A nanobody against ribosomal protein L7/L12

The target is the bacterial 50S ribosomal protein L7/L12.

Target sequence: MAVAAVPGAGGGAAAGAAAAEEKTEFDVILGAAGEKKIQVIKVVRELTGLGLKEAKDLVDGAPKPVKERVTKAEADDMKKKLEEQGATVSIK

Starting nanobody, numbered sequentially rather than by an antibody scheme: QLQLVESGGGLVQAGGSLRLSCTASGSVDIWGWFRQGPGKEREFVAYIDVTSGSTYYADSVKGRFTISRDNAKNTLYLQMNSLKSEDTAVYYCAALSGSGRYSTVWGKGTRVTVSS

Predicted starting complex, target first:
């Protein structure tokens, strides 16, 4: 199996080969924005590349998926960033 | 298509209790309550992640509100105790669909008025 490059991964030069994993794809679900909705919108824009309107609509419409089919490391990072702004996040 | 029907709202004195219900017509995953007070944006109250069983509460309701569900009746409950005037709002049930693609469904809301 060809090893795909993982664009934007921090420290990616240290990872030479994909290991077999039980679950490799995760979905990041925004459950609720919490008290700092504007800050959560900014984070959603950073994580998804969505425009302001689309990111606000996503946050206003929670519970909603933020990103689907990402690696465990990516999902954990996204969850941390969102939770730092007071959001609640589920990884599926 | 998934539908959510809320009930249980009403007028109650401060310090009192109400239980809200939300019956789903189909499979749900993230399932919870949100509210919108007069002149305010809609805000999170509580939700349950049906898959993991984890529950989440807004800080303003922790210790006073309890979310639970009856799987046999496909019904979500919000037990609201020690009600305050600040809890006055239209309460909405919302769910992320548990089948196929993620889609979010909102109920029409049930009004709770807390009088002092």
């Amino acid at each position: 199996m060809a090893v795909a490059a993982v664009p934007g991964a921090g420290g990616g030069a240290a990872a030479g080969a994909a290991a077999a994993e039980e679950k490799t794809e995760f979905d990041v679900i925004l459950g609720a924005a919490g008290e700092k909705k504007i800050q959560v919108i900014k984070v959603v824009r950073e994580l998804t590349g969505l425009g302001l309107k689309e990111a606000k609509d996503l946050v206003d419409g929670a519970p909603k998926p933020v990103k689907e089919r990402v690696t465990k490391a990516e999902a954990d990072d996204m969850k941390k960033k969102l939770e730092e702004q007071g959001a609640t996040v589920s990884i599926k | 298509q998934l539908q959510l029907v809320e009930s249980g709202g009403g007028l109650v004195q401060a310090g009192g209790s109400l239980r809200l219900s939300c019956t789903a017509s189909g499979s749900v995953d993230i399932w919870g309550w949100f509210r919108q007070g007069p002149g305010k944006e809609r805000e999170f109250v509580a939700y349950i992640d049906v898959t993991s069983g984890s529950t989440y509460y807004a800080d303003s309701v922790k210790g006073r509100f309890t979310i639970s569900r009856d799987n046999a009746k496909n019904t979500l409950y919000l037990q609201m105790n020690s009600l305050k005037s600040e809890d006055t709002a239209v309460y909405y049930c919302a769910a992320l669909s548990g089948s196929g693609r993620y889609s979010t469904v909102w109920g029409k809301g049930t009004r709770v008025t807390v009088s002092s």

All structures and outcomes here are computed from predicted models of the binding interface, not measured.

The first variant carries Asp29Asn, at a binder aspartate that forms a salt bridge with target Lys92. The edit is expected to make little difference, so the starting design remains the current lead. Asparagine hydrogen-bonds to the same lysine and rests against it, which suggests that a neutral polar contact serves about as well here.

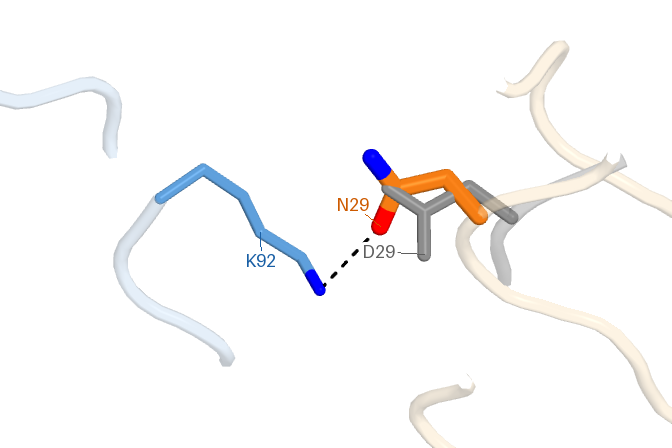
Asp29Asn beside target Lys92, with the old side chain gray, the new one orange and the target blue. Each close-up shows one of several predicted models, with close polar atoms joined by dashes; the description keeps to bonds found in a majority of the models.

Asp49Thr replaces an aspartate that hydrogen-bonds to target Ser90 and pairs with the charge of Lys92. This is expected to hurt badly. No reliable binding pose emerges, perhaps because neutral threonine cannot sustain the salt bridge.

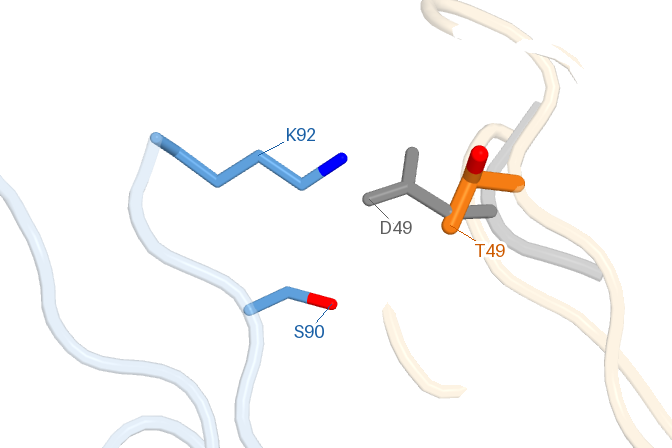
Asp49Thr laid onto the earlier design's pose, near target Ser90 and Lys92.

Ala94Val changes a residue that only grazes target Pro63. It is expected to help, and the variant becomes the current lead. Valine sits against the proline ring, its extra methyl groups probably filling space that alanine leaves empty.

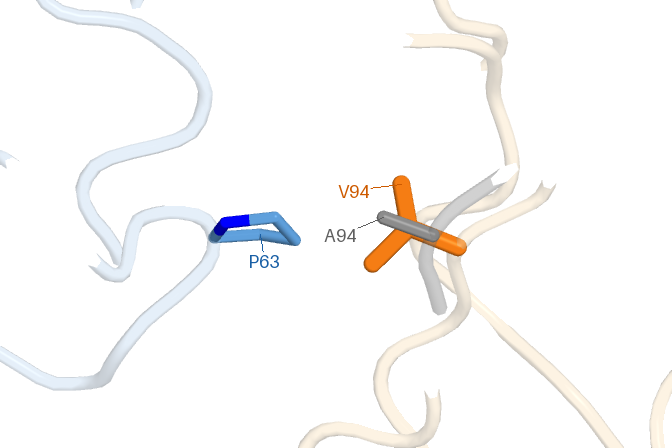
Ala94Val beside target Pro63.

Val94Asn and Thr104Met come together. Both old residues lie against target Pro63, and the threonine also hydrogen-bonds to its backbone. The pair is expected to hurt severely. The model cannot place the binder with confidence; a polar amide beside the ring, the missing hydroxyl, or both could be responsible.

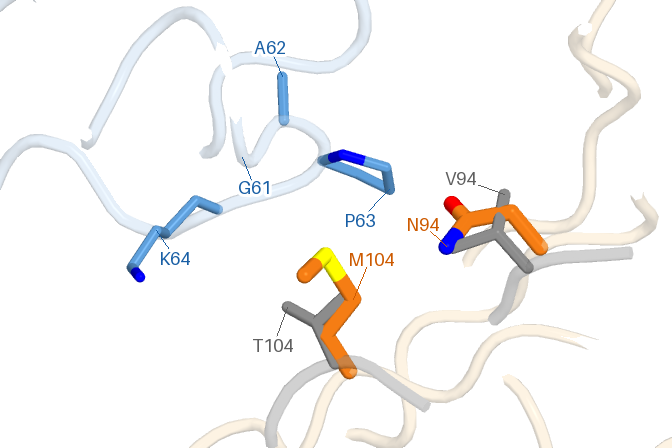
Thr104Met and Val94Asn near target Gly61, Ala62, Pro63 and Lys64.

The next variant combines Asp49Leu with Thr104Pro, replacing the binder's polar links to target Ser90, Lys92 and the Pro63 backbone. These edits are expected to hurt greatly. The pose is uncertain, and although neither new side chain can hydrogen-bond, their effects cannot be separated.

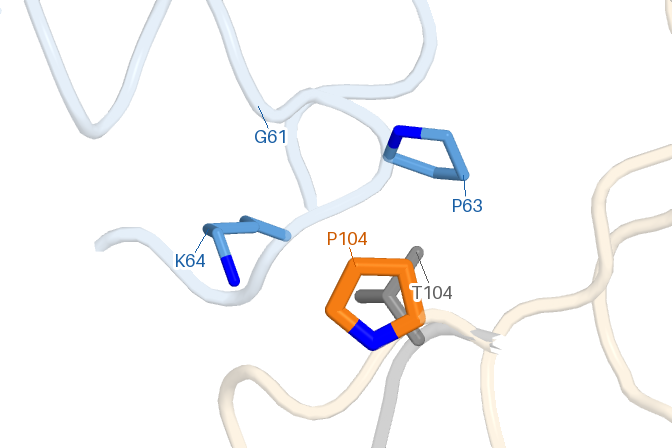
Thr104Pro laid onto the earlier design's pose, near target Gly61, Pro63 and Lys64.

Ile30Val shortens a side chain that touches target Pro63 and Lys92. The change is expected to hurt a great deal. Valine keeps only the proline contact, while binder Tyr47 moves its hydrogen bond from target Thr88 to Ser90. Isoleucine's extra carbon may be needed to span both partners.

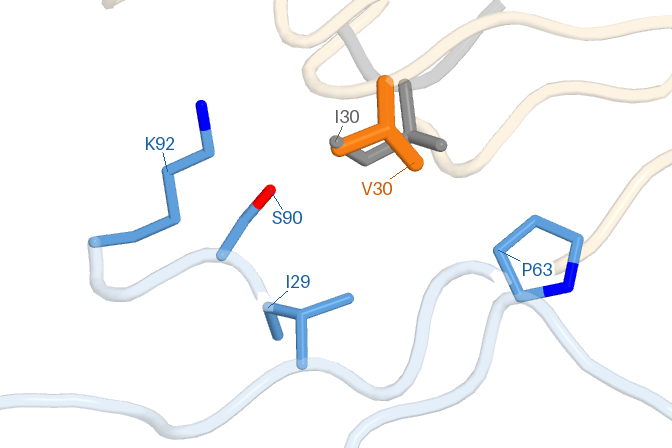
Ile30Val among target Ile29, Pro63, Ser90 and Lys92.

Thr104Leu exchanges the threonine that rests on target Pro63 and bonds to its backbone. It is expected to hurt. Leucine preserves the packing but not the hydrogen bond, implying that the hydroxyl supplies something nonpolar contact cannot replace.

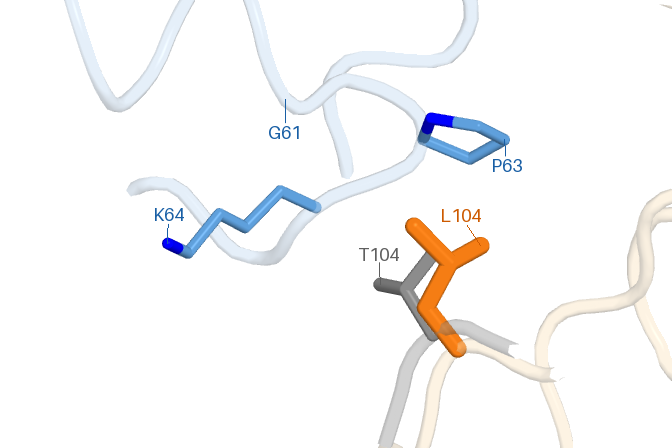
Thr104Leu near target Gly61, Pro63 and Lys64.

Asp29Gly is paired with Tyr47Glu. The aspartate forms a salt bridge with target Lys92; the tyrosine covers target Gly31 and Thr88, hydrogen-bonding to the latter. Together the edits are expected to hurt sharply. No dependable pose results, possibly through loss of the aromatic surface, a looser loop at the glycine, or both.

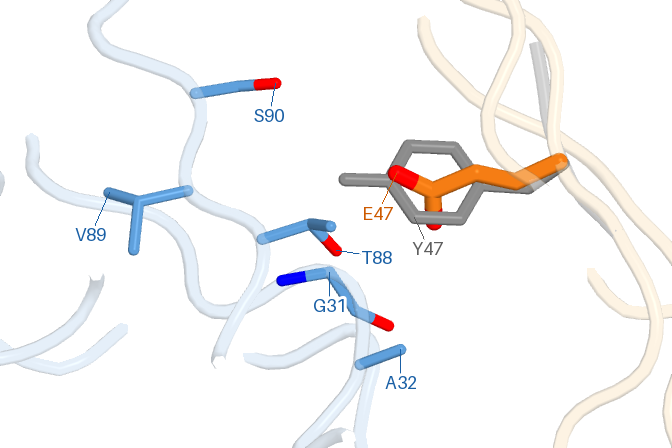
Tyr47Glu laid onto the earlier design's pose, near target Gly31, Thr88 and Ser90.

Leu96Lys alters the binder residue lying against target Ile29. Lysine is expected to hurt heavily. The binder's placement becomes doubtful, plausibly because burying a charge against a hydrocarbon side chain is costly.

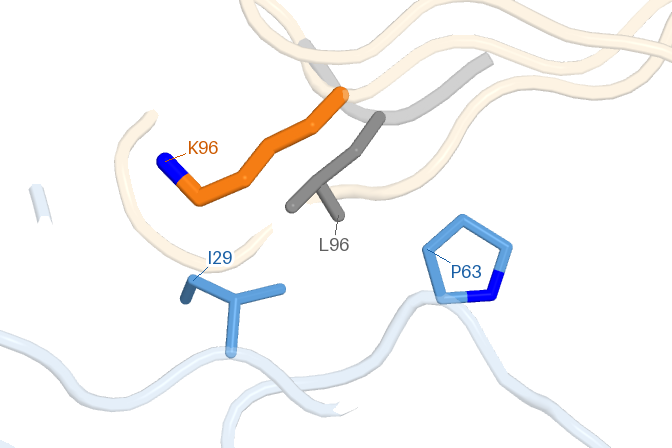
Leu96Lys near target Ile29 and Pro63.

Asp49Trp returns to the aspartate that engages target Ser90 and Lys92. This edit is expected to hurt severely. The prediction yields no trustworthy complex; the indole offers no negative charge and may also crowd the site.

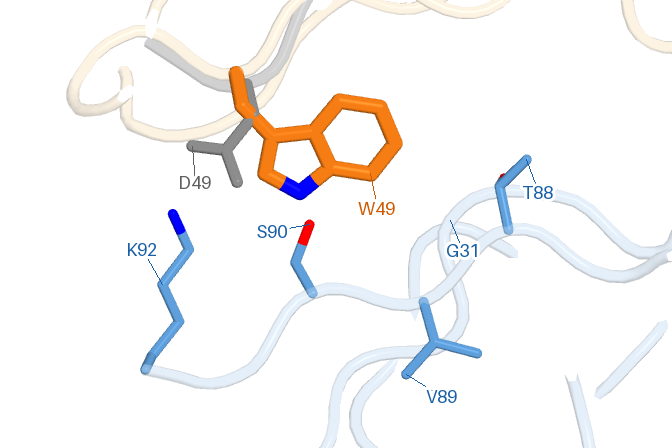
Asp49Trp laid onto the earlier design's pose, near target Thr88, Ser90 and Lys92.

Asp49His puts an imidazole in place of the same partner of target Ser90 and Lys92. It too is expected to hurt badly, and the pose is unresolved. Histidine and threonine can both hydrogen-bond, so the likeliest common deficit at this position is the missing carboxylate.

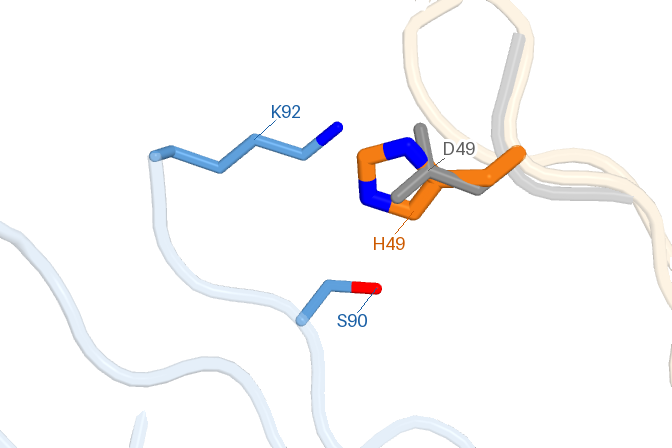
Asp49His laid onto the earlier design's pose, near target Ser90 and Lys92.

Ile30Val now appears with Tyr102Trp. The isoleucine touches target Pro63 and Lys92, while the tyrosine hydrogen-bonds to target Asp27 and nestles against it, Ile29, Pro65 and Glu68. The combination is expected to hurt. Valine merely brushes target Ser90 and Lys92, whereas tryptophan keeps the tyrosine's contacts and adds Lys92. Binder Tyr47 again switches its bond from target Thr88 to Ser90. The setback is smaller than with Ile30Val alone, so the larger ring may partly compensate.

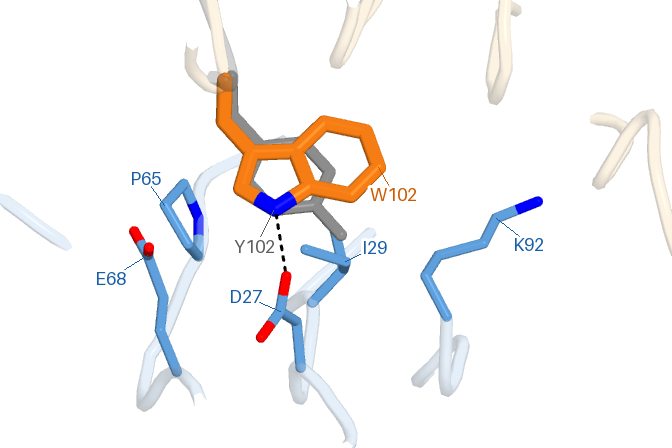
Tyr102Trp among target Asp27, Ile29, Pro65, Glu68 and Lys92.

Tyr47Thr replaces the ring that covers target Gly31 and Thr88 and bonds to Thr88. The swap is expected to hurt. Threonine scarcely reaches Gly31, so it is probably too short for this surface. At target Pro63, binder Phe34 loses contact and binder Leu96 gains it.

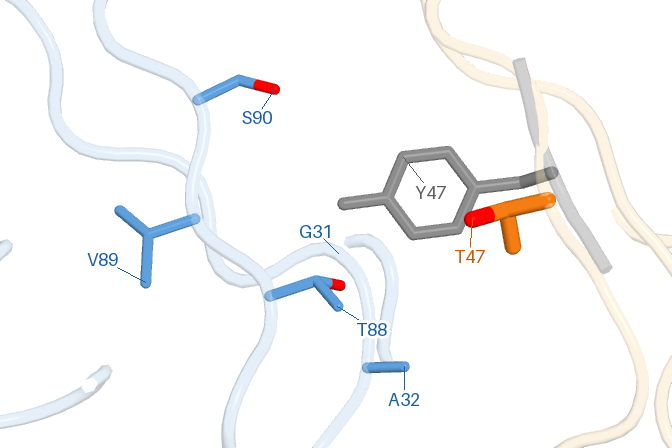
Tyr47Thr near target Gly31, Ala32, Thr88 and Ser90.

Tyr102Trp is next made alone, at the tyrosine contacting target Asp27, Ile29, Pro65 and Glu68. It is expected to help, and it joins Val94 in the current lead. Tryptophan retains the hydrogen bond to Asp27 and trades packing against that residue for contact with target Lys92. The broader ring seems to cover this patch better while still offering a hydrogen-bond donor.

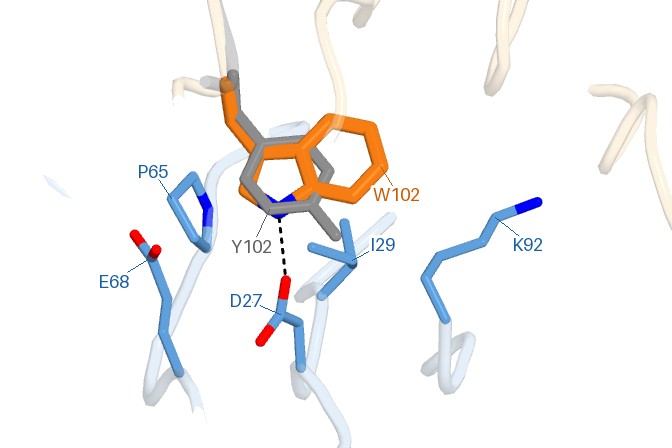
Tyr102Trp with target Asp27, Ile29, Pro65, Glu68 and Lys92.

Trp102Met changes that indole, which bonds to target Asp27 and touches Ile29, Pro65, Glu68 and Lys92. Methionine is expected to hurt greatly. Only a glancing contact with Pro65 survives, suggesting that a flexible thioether cannot stand in for a flat ring with a donor. Binder Asp29 also exchanges a backbone hydrogen bond to target Lys92 for packing and a salt bridge.

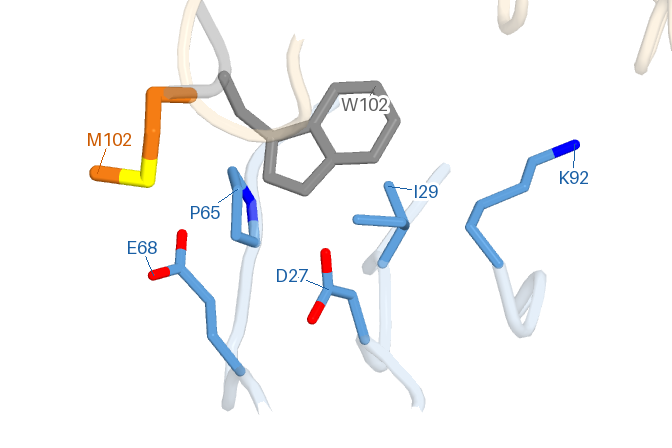
Trp102Met among target Asp27, Ile29, Pro65, Glu68 and Lys92.

Tyr47Lys and Leu96Trp alter the tyrosine over target Gly31 and Thr88 and the leucine against target Ile29. Jointly they are expected to hurt severely. No convincing pose is found. Losing a ring at one site or forcing one into the other could each explain this.

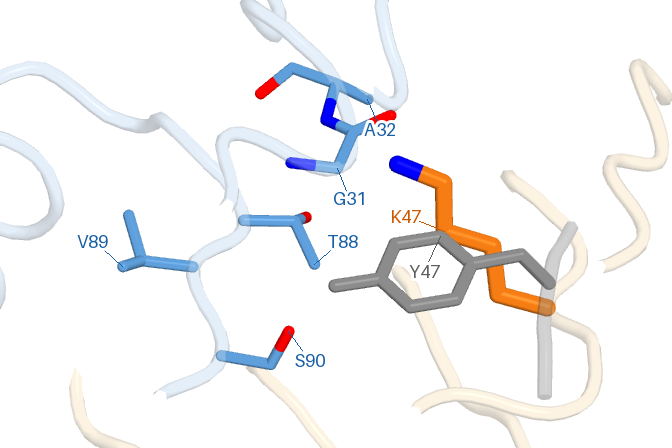
Tyr47Lys near target Gly31, Ala32, Thr88 and Ser90.

Gly98Arg and Ser103Lys change binder residues that have no lasting contact with the target. The pair is expected to help, and both edits enter the current lead. Arg98 forms salt bridges with target Asp27 and Glu68, despite lying near the like charge of target Arg69. Binder Trp102 regains packing against Asp27, while Lys103 finds no steady partner. The salt bridges are a plausible explanation, but neither edit is tested alone.

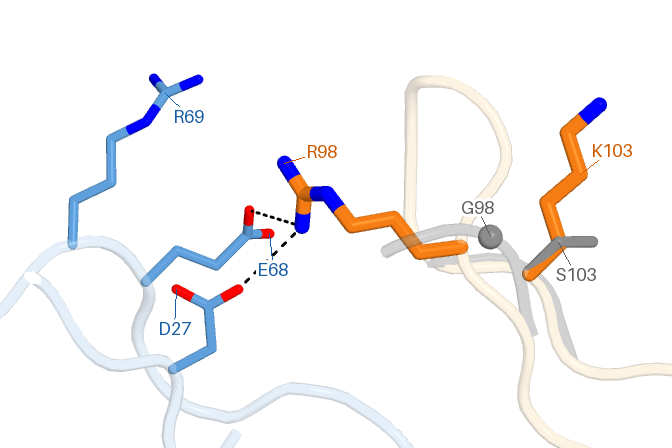
Gly98Arg and Ser103Lys with target Asp27, Glu68 and Arg69.

Ile30Val is then combined with Lys103Glu; the isoleucine touches target Pro63 and Lys92, and the lysine has no regular partner. This variant is expected to hurt badly. Valine only skims target Ser90 and Lys92, and glutamate makes no stable contact. The result agrees with Ile30Val alone, and the contacts do not reveal whether the charge reversal adds to it.

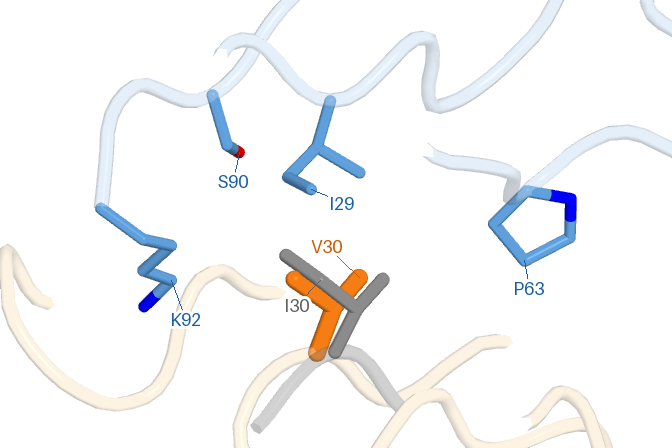
Ile30Val near target Ile29, Pro63, Ser90 and Lys92.

Thr51Asp and Arg101Ser replace a threonine hydrogen-bonded to target Lys92 and an arginine with no persistent target contact. They are expected to neither help nor hurt, and the current lead stands. Asp51 forms a salt bridge with Lys92, while Ser101 stays unengaged. Another acid may add little when binder Asp49 already pairs with that lysine, though the edits could also offset each other.

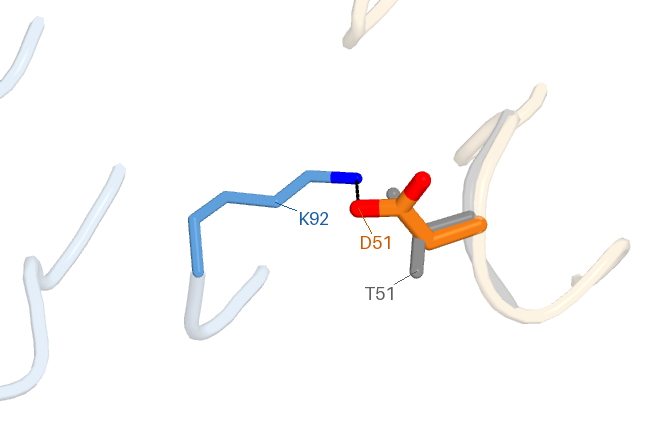
Thr51Asp beside target Lys92.

The best design overall carries Ala94Val, Gly98Arg, Tyr102Trp and Ser103Lys. Together these are expected to help greatly relative to the start, and the interface is predicted with confidence.

Final sequence: QLQLVESGGGLVQAGGSLRLSCTASGSVDIWGWFRQGPGKEREFVAYIDVTSGSTYYADSVKGRFTISRDNAKNTLYLQMNSLKSEDTAVYYCVALSRSGRWKTVWGKGTRVTVSS

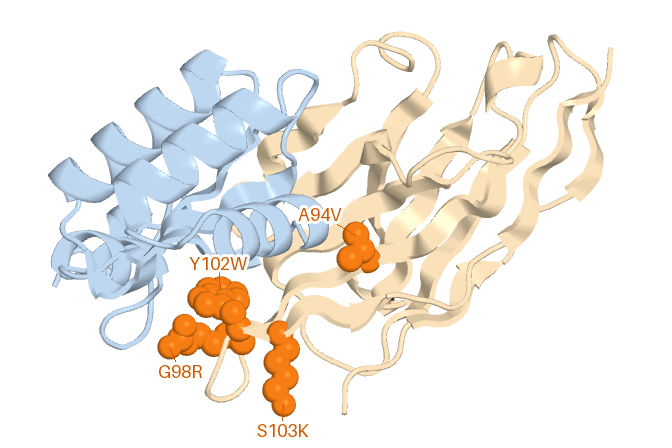
The whole final complex, with the target pale blue, the binder pale orange and side chains that differ from the start as orange spheres.

The predictions favor a binder that surrounds target Pro63 and Ile29 with well-fitted nonpolar side chains: isoleucine at binder position 30, valine at 94 and leucine at 96, with threonine at 104 bonding to the proline's backbone. They favor aspartate at 49 for target Ser90 and Lys92, and tyrosine at 47 over target Gly31 and Thr88. Binder position 102 suits a hydrogen-bonding aromatic ring, tryptophan more than tyrosine. Arginine at 98, facing target Asp27 and Glu68, is favored in combination with lysine at 103. Binder Phe34, Phe44 and Tyr56 add packing and Glu41 pairs with target Lys37, but no variant tests them.

Binder positions 29 and 51 appear to accept either an acid or a neutral polar group. The changes the predictions argue against are removing the carboxylate at 49, shortening Ile30, placing lysine at 96, giving up the ring at 47 or 102, and losing the hydroxyl at 104.